Mutating an antibody Fv against a glutamate synthase domain protein

The target was a glutamate synthase central-N domain-containing protein from Rhabditida nematodes, and the sequence used may be just one domain of it. The site was largely helical, with some strand and loop residues at its edges.

Target sequence: MMLSYLQVLKRTTYKGWRTKVIDIVYPTQHDSKGLVPALDRICSEACAAALDGYQVIVLSDRRVCRQLVAISPLLALGAVHQCLLKQQLRMKVAFSMIIYG

Starting Fv: VH: DVQLQESGPSLVKPSQTLSLTCSVTGDSISLGKWSWIRKFPGNRLEYMGYVYYDGNTYYNPSLKSRISITRDTSKNQYYLDLNSVTTEDTATYYCANGDLDYWGQGTLVTVSA VL: DIVLTQSPATLSVTPGNSVSLSCRASQSVLNNLHWYQQKSHESPRLLIKYAKYLESGIPSRFSGSGSGTDFTLSINSVETEDFGMYFCQQDFRGPVTFGGGTKLEIK

Numbering runs sequentially along each chain, without an antibody scheme. All structures and binding changes here were computed, and none was checked by measurement.

At the start, the heavy chain met the target around D23, R63, C65 and Q67, while the light chain lay along the target helix spanning V36 to D52. Each round mutated the best design so far, called the reference, and was compared with it.

1. The heavy-chain L31->N variant, in CDR-H1, was predicted to be affinity-preserving, so the reference stayed. Leucine had rested against the target's C65 and Q67, whereas asparagine found no lasting partner. That packing apparently contributed little.

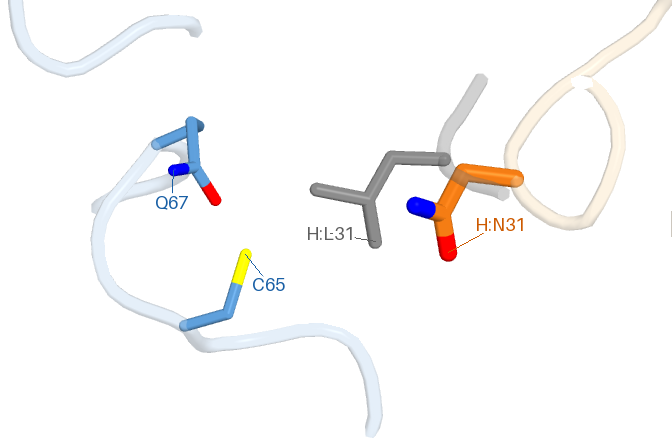
Heavy-chain L31->N beside target C65 and Q67, with the old side chain gray, the new one orange and target residues blue. Only one of the repeated predictions is pictured each time, with dashes for its possible hydrogen bonds; a bond that most other predictions lack is treated as absent in the text.

2. Predicted affinity for heavy-chain N56->D, in CDR-H2, stayed about the same, and the mutation was not kept. Asparagine had no stable contact, and aspartate only grazed the target's R11. The charges were complementary, but no salt bridge formed.

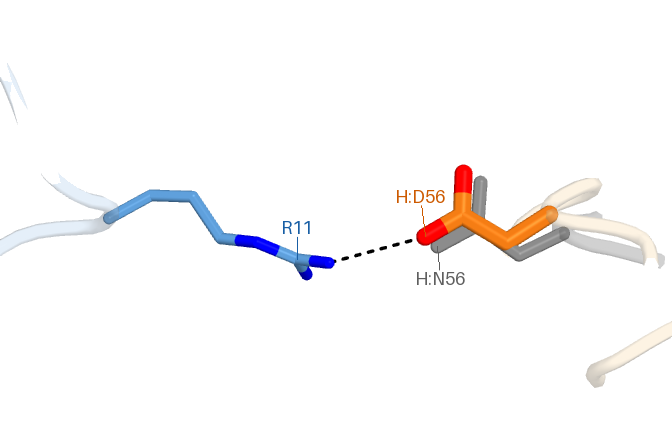
Heavy-chain N56->D with target R11.

3. After light-chain R93->K, in CDR-L3, predicted binding was far worse than that of the reference. Arginine had lain against the target's A48 and L51, hydrogen-bonded to the L51 backbone and formed a salt bridge with target D52. The lysine variant could not be placed reliably on the target. Positive charge alone was evidently insufficient, perhaps because lysine lacks arginine's reach and flat, multi-donor head.

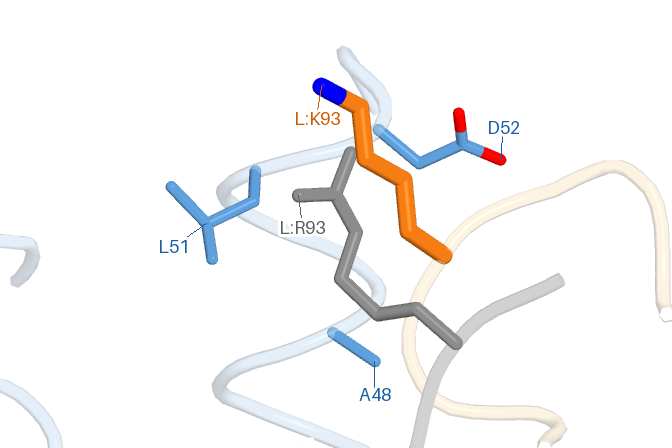
Light-chain R93->K with target A48, L51 and D52.

4. With heavy-chain Y52->D and N56->D engineered into CDR-H2, the Fv was predicted to be a tighter partner, and it became the reference. Losing the tyrosine removed its hydrogen bonds to target D23 and R63, but heavy-chain D52 formed a salt bridge with target K10, and heavy-chain D56 with target K10 and R11. Nearby, heavy-chain Y53 took over the bond to target D23, and heavy-chain D54 bonded to target Q7. Heavy-chain L31 left target C65 and Q67 and made a backbone hydrogen bond to R63. Since N56->D alone had been neutral, Y52->D seemed necessary, possibly letting the acidic loop settle against the basic patch.

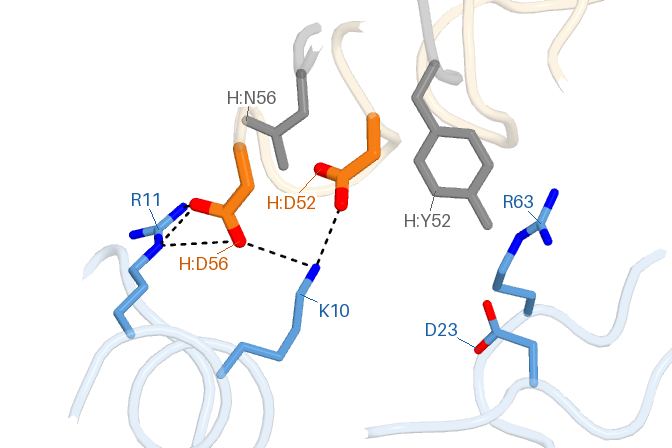
Heavy-chain Y52->D and N56->D with target K10, R11, D23 and R63.

5. The variant with heavy-chain G32->S in CDR-H1 and D56->F in CDR-H2 was predicted to be affinity-preserving and was not adopted. Serine, like glycine, only brushed the target's R63. Phenylalanine replaced the salt bridges with packing against target Q7, K10 and R11, while heavy-chain D54 lost its hydrogen bonds to Q7 and R11. Lysine and arginine have long nonpolar stems, so ring packing may have offset the lost polar contacts.

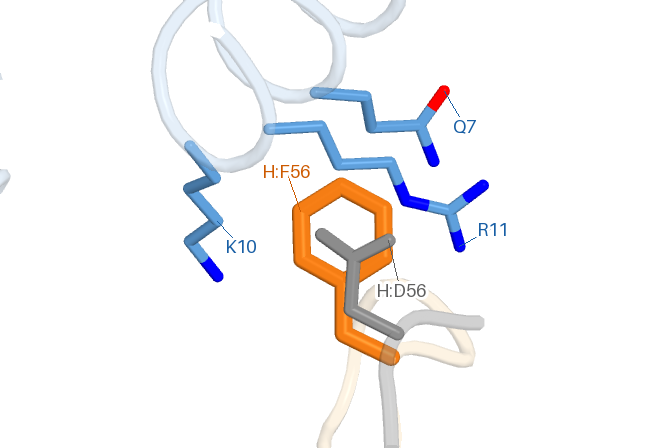
Heavy-chain D56->F with target Q7, K10 and R11.

6. Predicted affinity for light-chain F92->E, in CDR-L3, went down sharply. Phenylalanine had covered the target's S44, C47, A48 and L51, and the glutamate variant had no dependable binding pose. That surface is mostly nonpolar, so a carboxylate would probably have shed water there without gaining a countercharge.

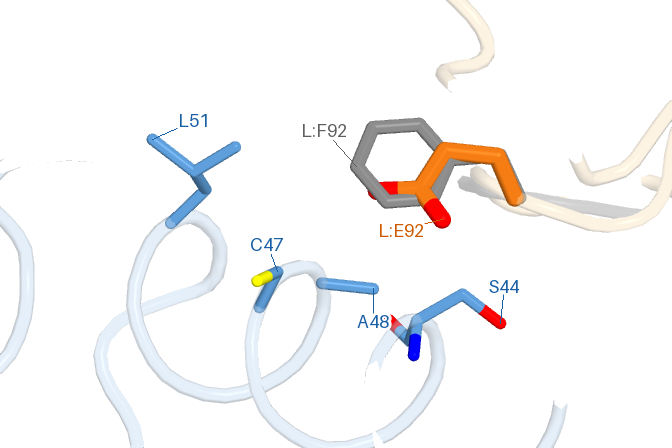
Light-chain F92->E, laid onto the earlier design's pose, with target S44, C47, A48 and L51.

7. After light-chain Y50->P in CDR-L2 and R93->L in CDR-L3, modelled binding was worse than that of the reference. Leucine still packed on target A48 and L51 but could not make arginine's backbone hydrogen bond or salt bridge. Proline gave up tyrosine's contact with target R41 and only skimmed P37, and light-chain Y53 lost its bond to target D40. Either mutation could have caused the drop. The contacts did not explain why this pair fared less badly than R93->K alone.

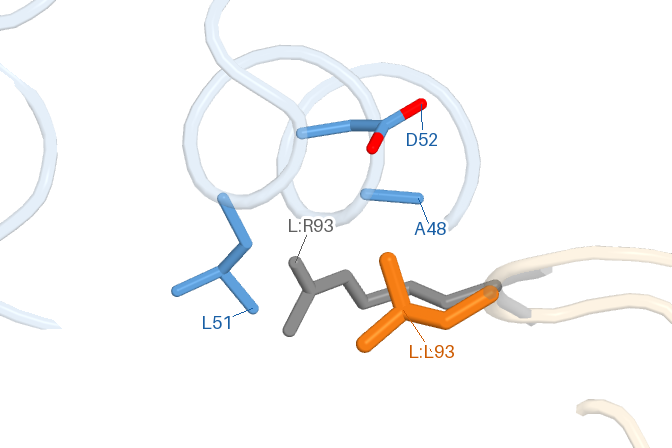
Light-chain R93->L with target A48, L51 and D52.

8. With heavy-chain L31->N in CDR-H1 and G55->E in CDR-H2, the target was predicted to find the Fv a tighter partner, and both were carried into the new reference. Leucine had bonded to target R63 only through its backbone, whereas asparagine packed against R63 and hydrogen-bonded to both its side chain and backbone. Glutamate, like glycine, hardly reached target R11, though its charge may have suited the area. L31->N had been neutral in round 1, so the remodelled CDR-H2 may have brought its partner within reach, but neither mutation was isolated here.

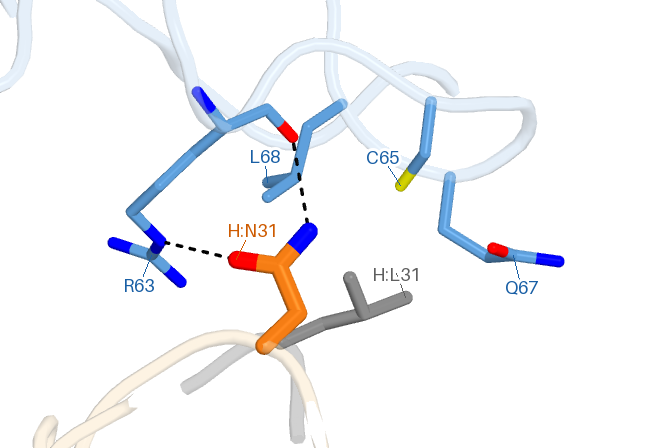
Heavy-chain L31->N with target R63, C65, Q67 and L68.

9. The variant with light-chain Y50->H in CDR-L2 and R93->A in CDR-L3 was predicted to be strongly affinity-lowering. Tyrosine had leaned on target R41 and arginine had engaged target A48, L51 and D52, but the variant gave no trustworthy pose to compare. Alanine offers little packing and no polar group, making it a plausible culprit, although histidine could also have contributed.

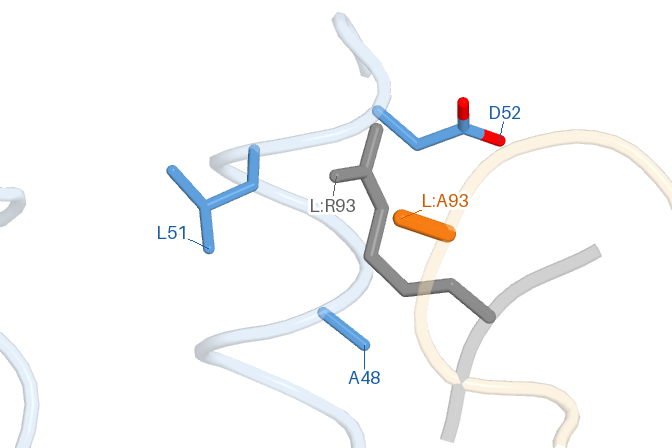
Light-chain R93->A with target A48, L51 and D52.

10. Predicted affinity for light-chain Y50->R, in CDR-L2, stayed about level, and the reference kept tyrosine. Arginine preserved the packing on target R41 and added a hydrogen bond to the target's D40 backbone, while light-chain F92 lost touch with target S44. The position seemed to accept another large side chain able to lie along R41.

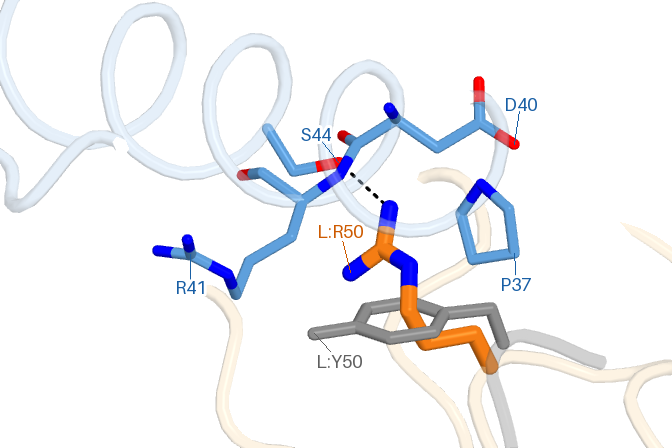
Light-chain Y50->R with target P37, D40, R41 and S44.

11. After heavy-chain N31->A in CDR-H1 and light-chain Y53->V in CDR-L2, predicted binding was far worse than that of the reference. Alanine lost asparagine's hydrogen bonds to target R63 and scarcely touched it. Valine kept neither tyrosine's packing on target P37 nor its bond to D40, and heavy-chain Y53 stopped packing on target D23. Weakening both chains at once may explain the size of the drop, but their shares could not be separated.

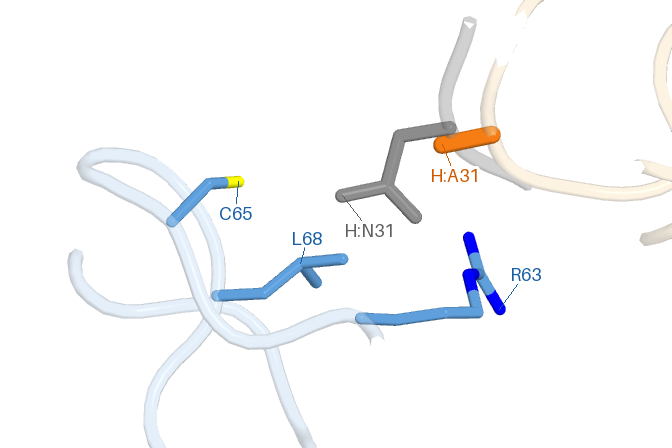
Heavy-chain N31->A with target R63, C65 and L68.

12. With heavy-chain D54->N in CDR-H2 and Y102->Q in CDR-H3, the Fv was predicted to be a looser partner. Aspartate had formed salt bridges with target K10 and R62, packed on Q7 and bonded through its backbone to R11. Its neutral counterpart held none of these, and heavy-chain N31 also let go of target R63. The tyrosine had only grazed target Q29, which glutamine did not hold, so the lost charge was the likelier cause, though it was not tested alone.

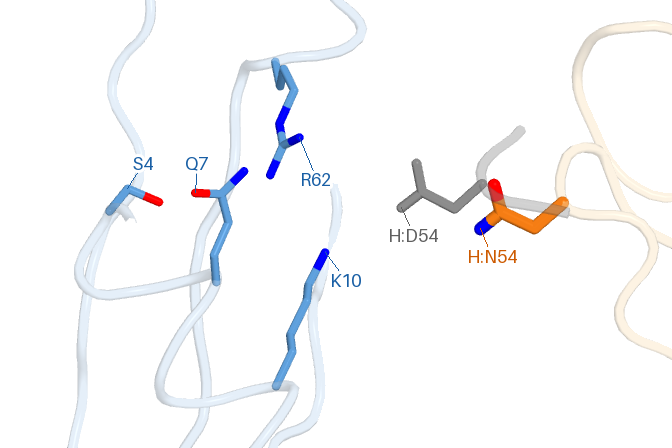
Heavy-chain D54->N with target S4, Q7, K10 and R62.

13. The heavy-chain Y53->S variant, in CDR-H2, was predicted to be affinity-lowering. Tyrosine had packed against target D23, R62 and R63 and hydrogen-bonded to D23. Serine kept a hydroxyl but on a much shorter side chain, and it only brushed R63. Heavy-chain N31 lost its hold on target R63 too, suggesting that the ring helped organize the neighboring contacts.

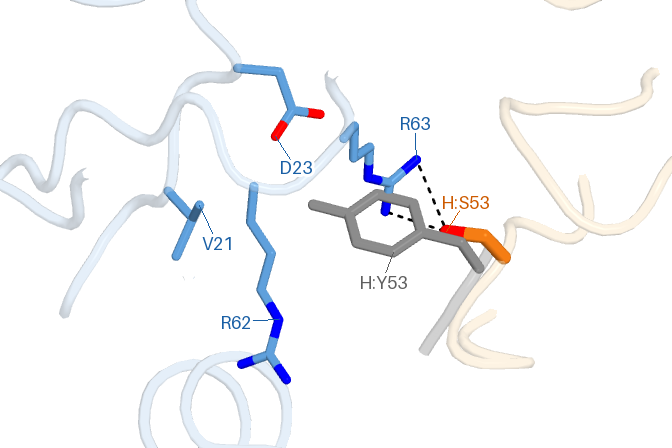
Heavy-chain Y53->S with target V21, D23, R62 and R63.

14. Predicted affinity went down for heavy-chain N31->L in CDR-H1 combined with light-chain Y50->P in CDR-L2. Leucine traded the hydrogen bonds to target R63 for a glancing contact with C65, and heavy-chain Y53 came away from target D23. Proline left target R41 and barely met P37. As in round 7, light-chain Y53 lost its bond to target D40, hinting that proline disturbed the loop, though either mutation could account for the result.

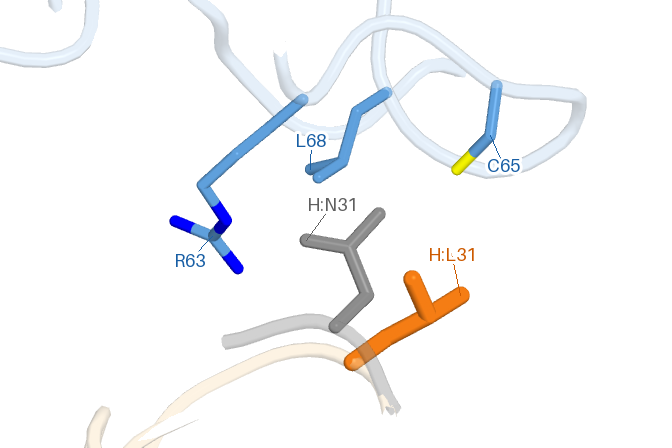
Heavy-chain N31->L with target R63, C65 and L68.

15. After light-chain N32->D, in CDR-L1, predicted binding was better than that of the reference, and this variant replaced it. Aspartate kept asparagine's hydrogen bond to target S44 and also packed against it. Light-chain N31 gained a bond to target D40, while light-chain F92 lost its S44 contact. A carboxylate is a stronger acceptor than an amide, which may have firmed the bond to the serine hydroxyl.

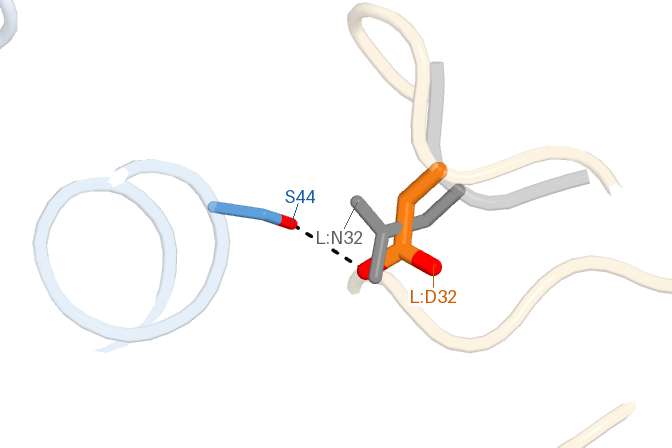
Light-chain N32->D with target S44.

16. With heavy-chain T57->R engineered into CDR-H2, the Fv was predicted to be an essentially unchanged partner, and threonine stayed. Neither side chain made lasting contact with the target, so the added bulk and charge probably lay outside the interface.

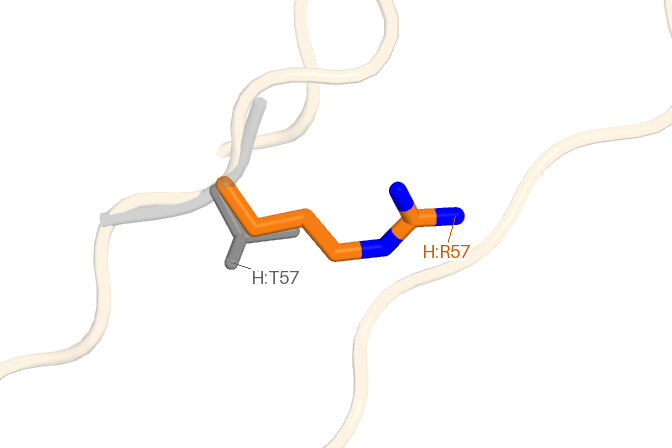
Heavy-chain T57->R, with no target residue near enough to be drawn.

17. The variant with heavy-chain N31->L in CDR-H1 and D56->N in CDR-H2 was predicted to be affinity-lowering and was dropped. Leucine left target R63 for C65 and Q67, and the new asparagine lost aspartate's salt bridges to target K10 and R11. Heavy-chain D52 also lost target K10, and heavy-chain Y53 stopped packing on target D23 and R62. A new contact between light-chain L30 and target Q87 did not make up for this. The reverse mutations had each been neutral in the starting Fv, which suggested that these heavy-chain contacts depended on one another.

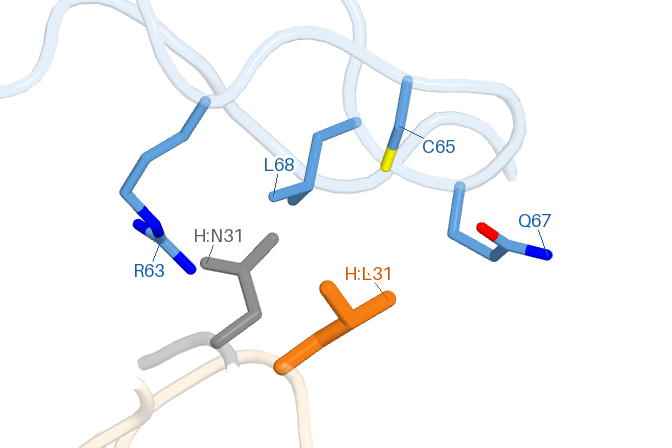
Heavy-chain N31->L with target R63, C65, Q67 and L68.

The best design was the one from round 15, carrying heavy-chain L31->N, Y52->D, G55->E and N56->D plus light-chain N32->D. It was predicted to bind far better than the starting Fv, with a confidently modelled interface.

Final Fv: VH: DVQLQESGPSLVKPSQTLSLTCSVTGDSISNGKWSWIRKFPGNRLEYMGYVDYDEDTYYNPSLKSRISITRDTSKNQYYLDLNSVTTEDTATYYCANGDLDYWGQGTLVTVSA VL: DIVLTQSPATLSVTPGNSVSLSCRASQSVLNDLHWYQQKSHESPRLLIKYAKYLESGIPSRFSGSGSGTDFTLSINSVETEDFGMYFCQQDFRGPVTFGGGTKLEIK

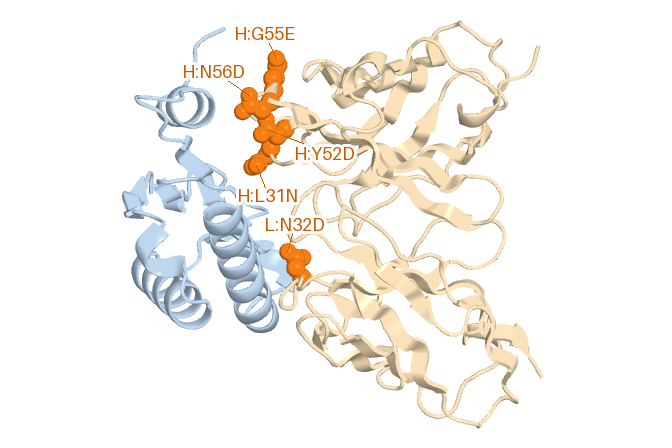
The final complex, with the target pale blue, the Fv pale orange and side chains that differ from the start as orange spheres.

On the heavy chain, the predictions favored an acidic CDR-H2, with D52, D54 and D56 facing the target's K10, R11 and R62. Position 56 also accepted phenylalanine, in a variant that included G32->S. Heavy-chain Y53 supplied a long aromatic side chain against target D23, R62 and R63. With that loop in place, an amide at heavy-chain 31 suited target R63.

On the light chain, they favored aromatic F92 over target C47, A48 and L51, and specifically arginine at 93 for target L51 and D52. They also favored aspartate at light-chain 32 for target S44, tyrosine or arginine at 50 against target R41, and tyrosine at 53 for target P37 and D40.

The predictions argued most clearly against an acid at light-chain 92, lysine at light-chain 93 and a small side chain at heavy-chain 53. Paired mutations also cautioned against proline at light-chain 50, shrinking light-chain Y53, putting nonpolar residues at heavy-chain 31 and swapping the CDR-H2 aspartates for asparagine.